Student: The target is a periplasmic fimbrial chaperone from Salmonella enterica: MDKTHPWQTKLTLTYQSDGVIFDNPTPFYLVISNAGSKENETASGFKNLLIAPREKVTSPIKGASLGSSPVVGYVDDYGGHRLLVFTCSGNTCKVNEEKTRDAEKKANK

The starting binder is a nanobody, numbered sequentially along its chain: QVQLVESGGGLVQPGGSLRLSCVASGFTGTFINSNWFRQAPGKEREFVAGVNLLGGRTYYADSVKGRFTVSRDDAKNTVYLQMNSLKPEDTGVYYCKRIDLETLEDLWGQGTQVTVSS

Folding the sequences together gives this model.
């Protein structure tokens, strides 16, 4: 069973005054189960997100609650609960694939 | 309370067929994944087959590809596992696991016994 993150790593976050935009540029649905400033932490007010293909969803959580290296949980195609670790530049955050691999190795222990 | 109930297990000879059903009762939402697992005595629970509601994609363990087919009937809130060309190594308790979109919690059924023996 393929356990890589081939398309979920395209998720981006944008911090705004009224929330955080979760942007899904892929042709697939994304199911976001958690968002926090580190592993095993949930930003206050976060609720699960279902993001349709090529669409964006604004969550009313604060960017300050996520910080500069947010960790996002998602449900993969196989029903597995997975993680994405981000690195932010300004108000925009992108998945850091190396940190994501490291975080998932740690969580599986 | 939401309950998953598996049915359709039983005793069958090698080469036979069974069709398992997993019905969700007390549930009015949407499942994002519906999976079948099995567990033989003394072994770990293993993935068998699943369907991803969000893309309609199906997934199979290598050991069952070409013999088992997973399908769903959304009107009945049911997922099925059609098992053909059954082998003694398919023996075990078959469990349904489904993930509720709203809570993202794993829901497990109680299991149904499948025994493949001469």
């Amino acid at each position: 069973m393929d356990k890589t993150h081939p398309w979920q790593t395209k998720l981006t976050l944008t911090y705004q005054s009224d929330g955080v935009i979760f942007d899904n540029p892929t042709p697939f649905y994304l199911v976001i189960s958690n968002a926090g400033s580190k592993e095993n932490e949930t930003a206050s007010g976060f609720k699960n997100l279902l993001i349709a293909p090529r669409e964006k969803v604004t969550s009313p959580i604060k960017g300050a609650s996520l910080g500069s290296s947010p960790v996002v949980g998602y449900v993969d195609d196989y029903g597995g609960h997975r993680l994405l670790v981000f690195t932010c530049s300004g108000n925009t955050c992108k998945v850091n694939e190396e940190k994501t691999r490291d975080a998932e190795k740690k969580a599986n222990k | 309370q939401v309950q998953l109930v598996e049915s359709g297990g039983g005793l069958v000879q090698p080469g036979g067929s069974l069709r398992l059903s997993c019905v969700a009762s007390g549930f009015t939402g949407t499942f994002i994944n519906s999976n079948w697992f099995r567990q033989a005595p003394g072994k770990e629970r293993e993935f068998v087959a699943g369907v991803n509601l969000l893309g309609g994609r199906t997934y199979y363990a290598d050991s069952v590809k070409g013999r088992f087919t997973v399908s769903r009937d959304d009107a009945k809130n049911t997922v099925y596992l059609q098992m053909n060309s059954l082998k003694p190594e398919d023996t075990g308790v078959y469990y349904c696991k489904r993930i509720d979109l709203e809570t993202l919690e794993d829901l497990w059924g109680q299991g149904t016994q499948v025994t493949v023996s001469s």

How does it sit?

Tutor: Its CDR1 and CDR2 loops hold target Asp77 and Tyr78, while CDR3 reaches across target Val31, Ser33, Asn48, Leu50, Val75 and His81. Every structure and outcome here is computed, and none is measured.

Student: In CDR3, Leu101 rests on target Leu50, and Glu102's backbone hydrogen-bonds to target Asn48. Is Leu101Pro + Glu102Phe predicted to bind better, worse or the same?

Tutor: Worse, with no reliable placement on the target. Proline may distort the loop, though either mutation could be responsible.

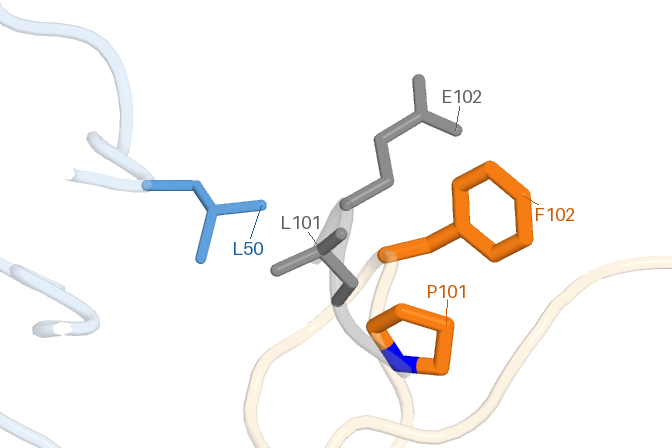
Leu101Pro + Glu102Phe near target Leu50, with old side chains gray, new ones orange and target residues blue. Dashes in these pictures mark polar contacts in a single prediction; a bond that most other predictions lack is treated as absent in the text.

Student: CDR2's Asn52 and Tyr59 hydrogen-bond to target Asp77, and CDR3's Leu104 lies against target Val31, Ser33, Asn48 and Val75. Does Asn52Pro + Tyr59Asn + Leu104Phe make a better or worse binder?

Tutor: A worse one, by prediction. Its position is uncertain, but proline cannot donate the hydrogen bond Asn52 supplies, which may contribute.

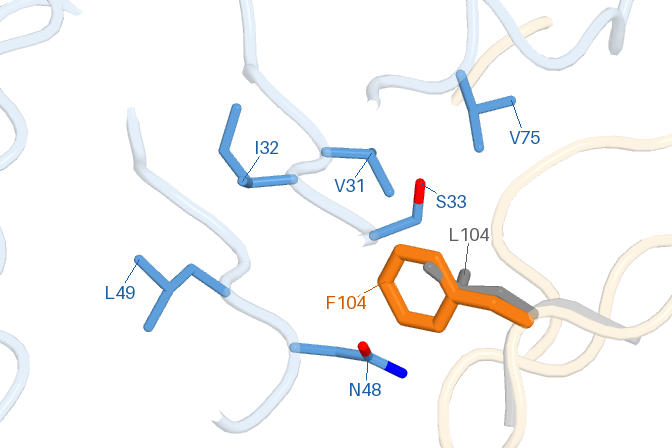
Leu104Phe near target Val31, Ser33, Asn48 and Val75.

Student: Asn52 bonds to target Asp77, and nearby Leu54 touches target Tyr29. How does Asn52Lys + Leu54Ile stack up against the starting design?

Tutor: Behind it in predicted binding, with no dependable pose. Lysine complements aspartate's charge but may be too long here.

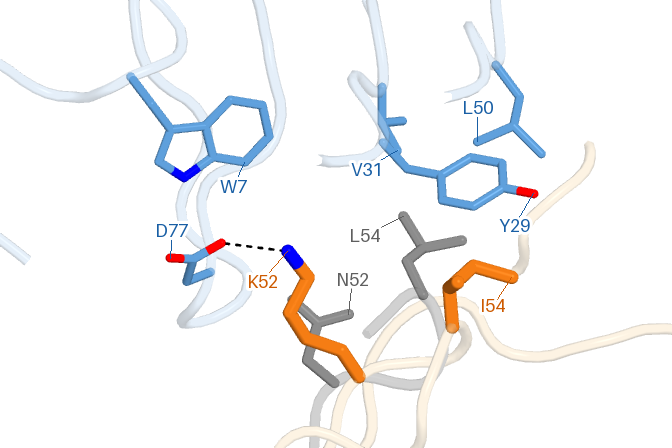
Asn52Lys + Leu54Ile near target Tyr29 and Asp77.

Student: CDR3's Ile99 touches target Gly79, Leu101 meets target Leu50, and Leu104 covers the patch around target Val75. True or false: Ile99Asp + Leu101Ile + Leu104Lys changes binding very little.

Tutor: False; modelled binding deteriorates, and the pose is unresolved. Burying two charges against a largely nonpolar surface is probably costly.

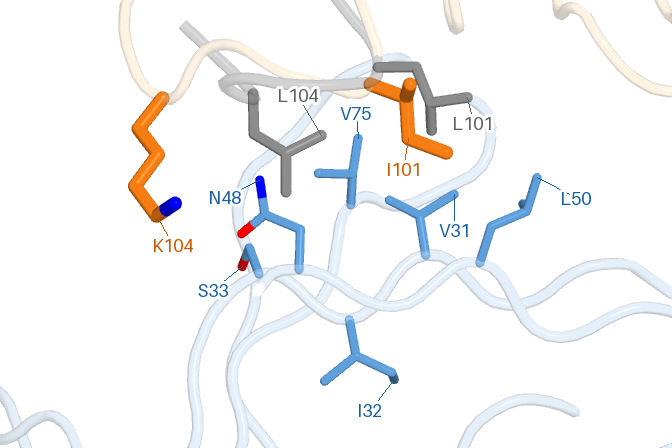
Leu101Ile and Leu104Lys, laid onto the earlier design's pose, near target Val31, Leu50 and Val75.

Student: Lys97, at CDR3's base, only grazes target Gly79. Is Lys97Pro better, worse or the same?

Tutor: Predicted to be worse, without a trustworthy pose. So faint a contact hardly explains that; proline may disrupt the strand supporting the loop.

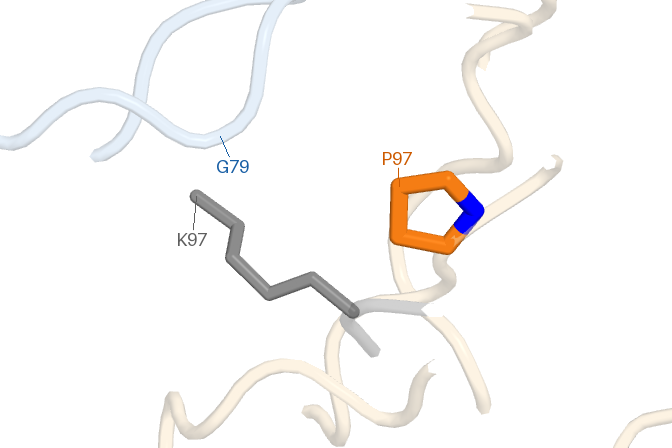
Lys97Pro near target Gly79.

Student: CDR1's Ser34 makes no lasting target contact, while Ile99 leans on target Gly79. Does Ser34Met + Ile99Ala give a better or worse binder?

Tutor: A worse one is expected, and its placement is unclear. Alanine may leave a gap, or methionine may crowd the nanobody's interior.

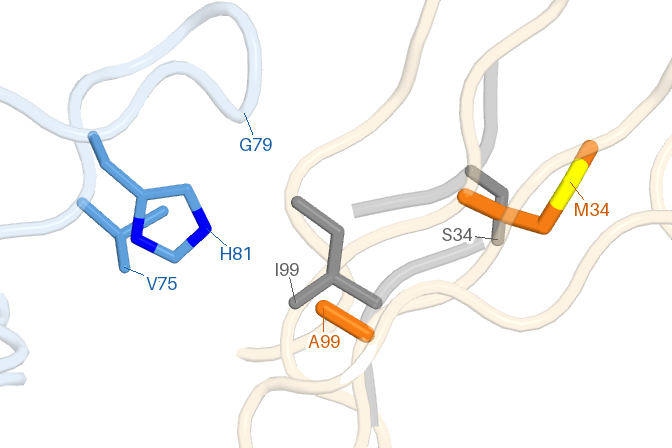
Ser34Met + Ile99Ala near target Val75, Gly79 and His81.

Student: Glu102, Thr103 and Leu104 all meet target Asn48, Thr103 only faintly. Where does Glu102His + Thr103Gln + Leu104Tyr stand against the starting design?

Tutor: Behind it, computationally, with no settled pose. Tyrosine may be too bulky at 104, though nothing isolates its effect.

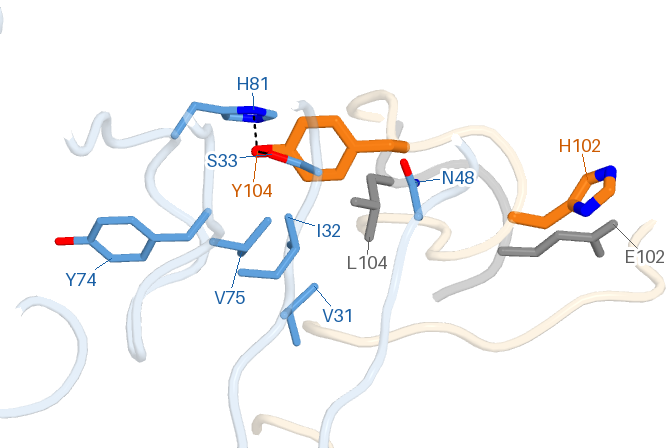
Glu102His and Leu104Tyr near target Ser33, Asn48 and Val75.

Student: CDR1's Asn33 bonds to target Asp77's backbone and touches target Gly79; Leu104 sits over target Val75. True or false: Asn33Glu + Leu104Trp makes little difference.

Tutor: False; predicted binding deteriorates sharply, and no convincing pose emerges. Glutamate could repel the target's Asp76 and Asp77, while tryptophan could overfill Leu104's space.

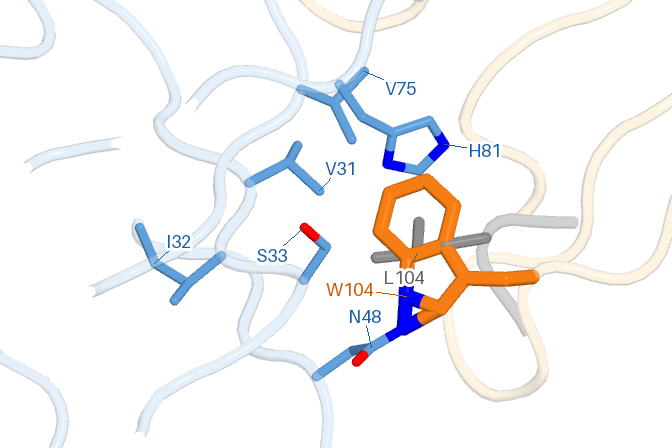
Leu104Trp near target Val31, Ser33, Val75 and His81.

Student: Is Leu104Gly alone better, worse or the same, given leucine's contacts with target Val31, Ser33, Asn48 and Val75?

Tutor: Worse in the prediction, with the pose in doubt. Glycine removes side-chain packing and loosens the backbone, so this position probably needs some filling.

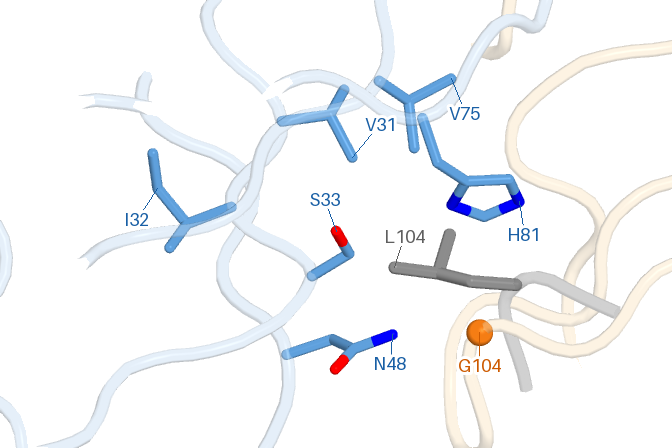
Leu104Gly near target Val31, Ser33, Asn48 and Val75.

Student: CDR2's Leu53 has no stable target contact, Tyr59 meets target Asp77 and Tyr78, and CDR3's Asp106 bonds to target His81. Does Leu53Phe + Tyr59Arg + Asp106Gln make a better or worse binder?

Tutor: A far better one, as predicted, and all three mutations carry forward. Arg59 forms a salt bridge with target Asp77 and bonds to its backbone, Gln106 bonds to target Gly79's backbone, and Phe53 still makes no steady contact. The binder's Asn33, Asn35 and Lys97 gain hydrogen bonds to the backbone of target Asp76, Asp77 and Tyr78, respectively. That network may explain the gain, but no single mutation can be credited.

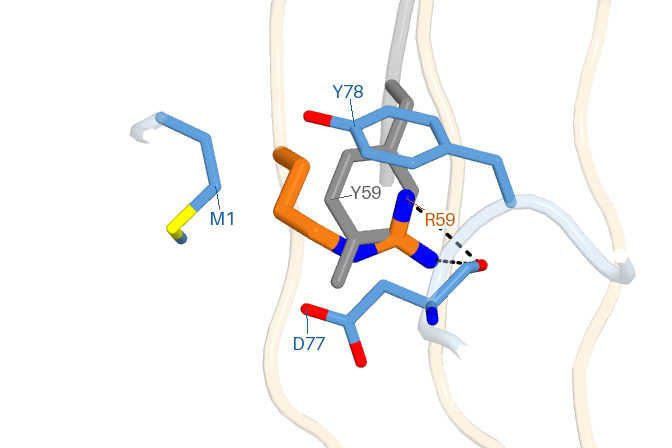
Tyr59Arg near target Asp77 and Tyr78.

Student: CDR1's Asn35 now bonds to target Asp77's backbone and touches target Tyr78, while Arg59 pairs with Asp77. How does Asn35Leu + Arg59Phe compare with the best design so far?

Tutor: It falls behind in modelled binding. Both new side chains touch target Tyr78, but neither hydrogen-bonds to Asp77, and the binder's Asn33 loses its bond to target Asp76. Nonpolar packing apparently cannot replace those bonds.

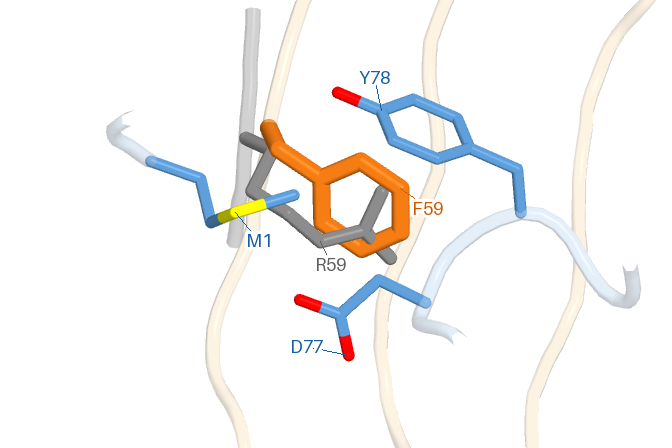
Arg59Phe near target Asp77 and Tyr78.

Student: CDR2's Arg57 lies against target Phe28 and forms a salt bridge with target Asp77. True or false: Arg57Tyr changes binding very little.

Tutor: False; predicted binding improves, and the mutation stays. Tyrosine packs against both residues and hydrogen-bonds to Asp77. A ring with a hydroxyl seems to suit this mixed aromatic and acidic spot better than a flexible positive side chain.

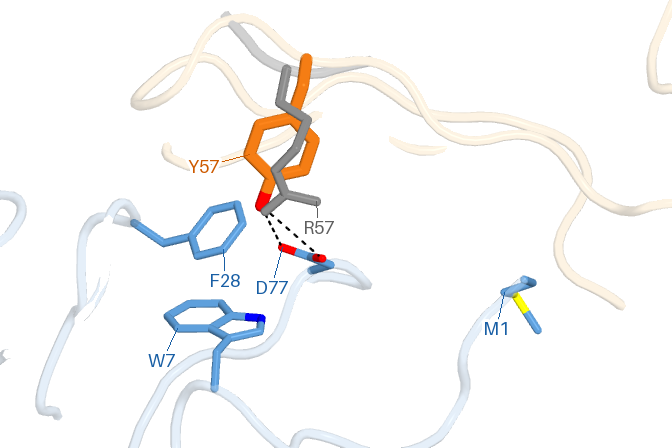
Arg57Tyr near target Phe28 and Asp77.

Student: Asn35 and Arg59 hold target Asp77; Leu104 now touches target Ser33, Asn48 and His81. Is Asn35Asp + Arg59Tyr + Leu104Arg better, worse or the same as the best design so far?

Tutor: Far worse by prediction, with no credible pose. Aspartate lacks asparagine's hydrogen-bond donor and brings negative charge toward target Asp77, while arginine may crowd position 104.

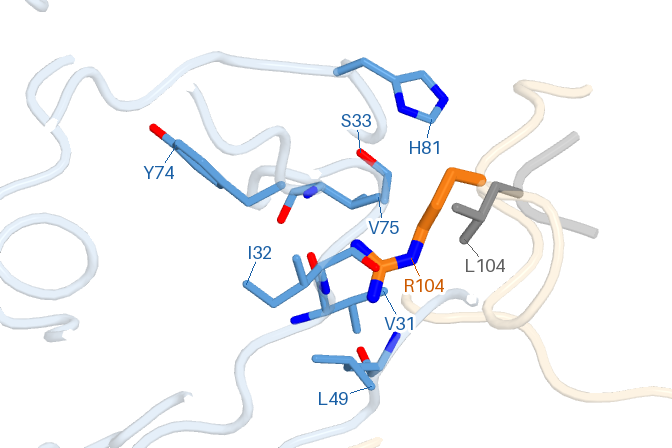
Leu104Arg, laid onto the earlier design's pose, near target Ser33, Val75 and His81.

Student: With Asn35 on target Asp77 and Tyr78, and Leu104's backbone bonded to target His81, does Asn35Trp + Leu104Asn give a better or worse binder?

Tutor: A far worse one is expected. Trp35 keeps the bond to target Asp77 and adds packing, and Asn104 bonds to target Ser33 and Asn48. However, the binder's Asn33 loses its bonds to the backbone of target Asp76 and Asp77, and Ile32 leaves target Val75. Tryptophan's bulk may displace these CDR1 neighbors.

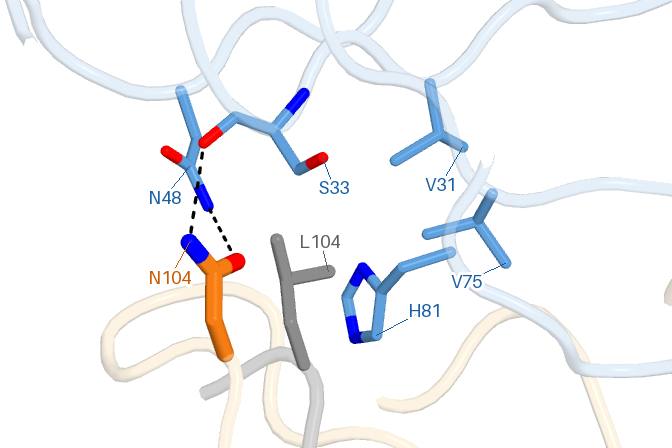
Leu104Asn near target Ser33, Asn48 and His81.

Student: Asn35 and Lys97 bond to the backbone of target Asp77 and Tyr78, respectively. How does Asn35Lys + Lys97Asn stack up against the best design so far?

Tutor: Far behind in predicted binding, and it cannot be placed reliably. Both side chains can still donate hydrogen bonds, but exchanging their lengths probably misplaces the donors.

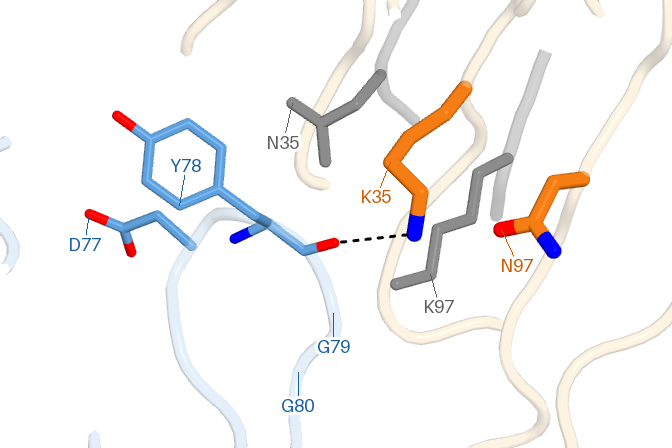
Asn35Lys + Lys97Asn near target Asp77, Tyr78 and Gly79.

Student: Arg59 pairs with target Asp77, and Gln106 now rests against target His81. True or false: Arg59Tyr + Gln106Ala makes little difference.

Tutor: False; computed binding improves, and both are kept. Tyr59 retains the bond to target Asp77's backbone and adds packing on target Met1 and Tyr78. Ala106 makes no lasting contact, but Lys97 gains a bond to target Gly79's backbone, and Leu104 settles on target Val31 and Val75. The salt bridge appears dispensable, and the earlier setback involving Arg59Tyr probably comes from its companion mutations.

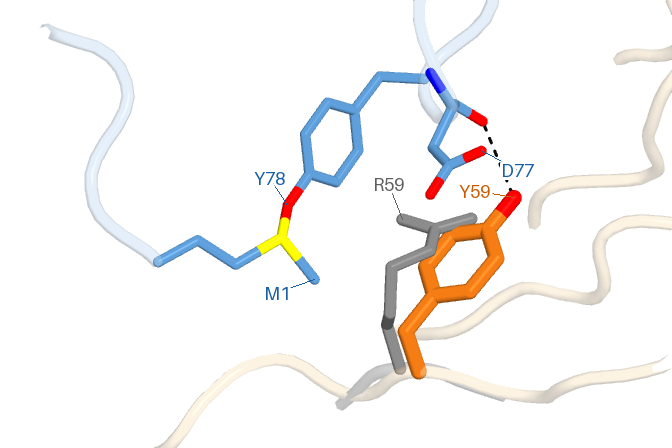
Arg59Tyr near target Met1, Asp77 and Tyr78.

Student: Ile99 touches target Val75 and Gly79; Leu104 touches target Val31, Ser33, Asn48 and Val75. Is Ile99Val + Leu104Thr better, worse or the same as the best design so far?

Tutor: Predicted to be better, so both stay. Val99 keeps isoleucine's contacts, while Thr104 retains target Ser33, Val75 and the backbone bond to His81. Leu101 regains target Leu50, and Glu102 regains its backbone bond to target Asn48. Slightly smaller branched side chains may let CDR3 seat more closely.

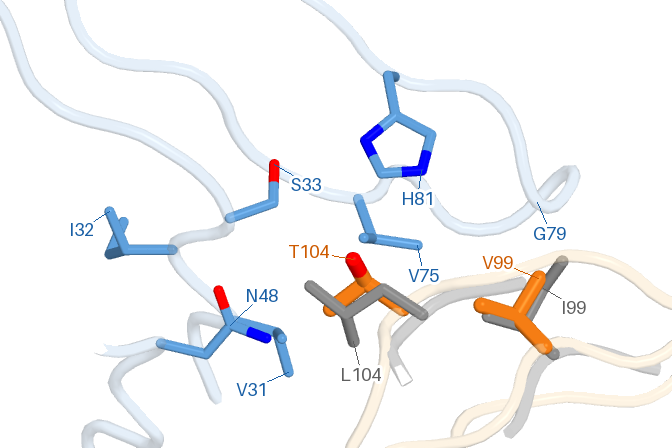
Ile99Val + Leu104Thr near target Ser33, Val75, Gly79 and His81.

Student: Which design is best overall?

Tutor: This one, with a confidently modelled interface and far better predicted binding than the start: QVQLVESGGGLVQPGGSLRLSCVASGFTGTFINSNWFRQAPGKEREFVAGVNFLGGYTYYADSVKGRFTVSRDDAKNTVYLQMNSLKPEDTGVYYCKRVDLETTEALWGQGTQVTVSS

It carries Leu53Phe + Arg57Tyr + Ile99Val + Leu104Thr + Asp106Ala, with position 59 back at tyrosine.

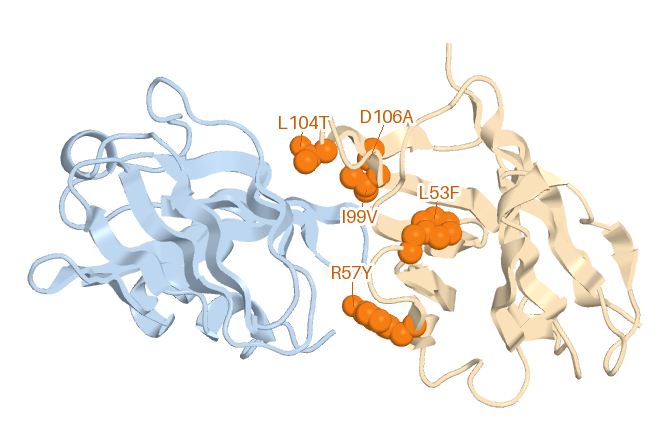
The final complex, with the target pale blue, the binder pale orange and side chains that differ from the start as orange spheres.

Student: What does this target want from a binder?

Tutor: The predictions favor hydrogen-bond donors around the target's Asp76 to Gly79 stretch. The binder's Asn33, Asn35 and Lys97 hold its backbone, Asn52 bonds to Asp77, and tyrosines at 57 and 59 combine bonds to Asp77 with packing on target Phe28 and Tyr78. The target's Val31, Leu50 and Val75 surface suits modest aliphatic side chains, supplied by binder Ile32, Val99 and Leu101, with compact threonine at 104.

They disfavor proline at 97 and glycine at 104. Less certainly, since these mutations come in combinations, they argue against replacing Asn35 or Asn52, placing acids at 33 or 99, and putting aromatic or long charged side chains at 104.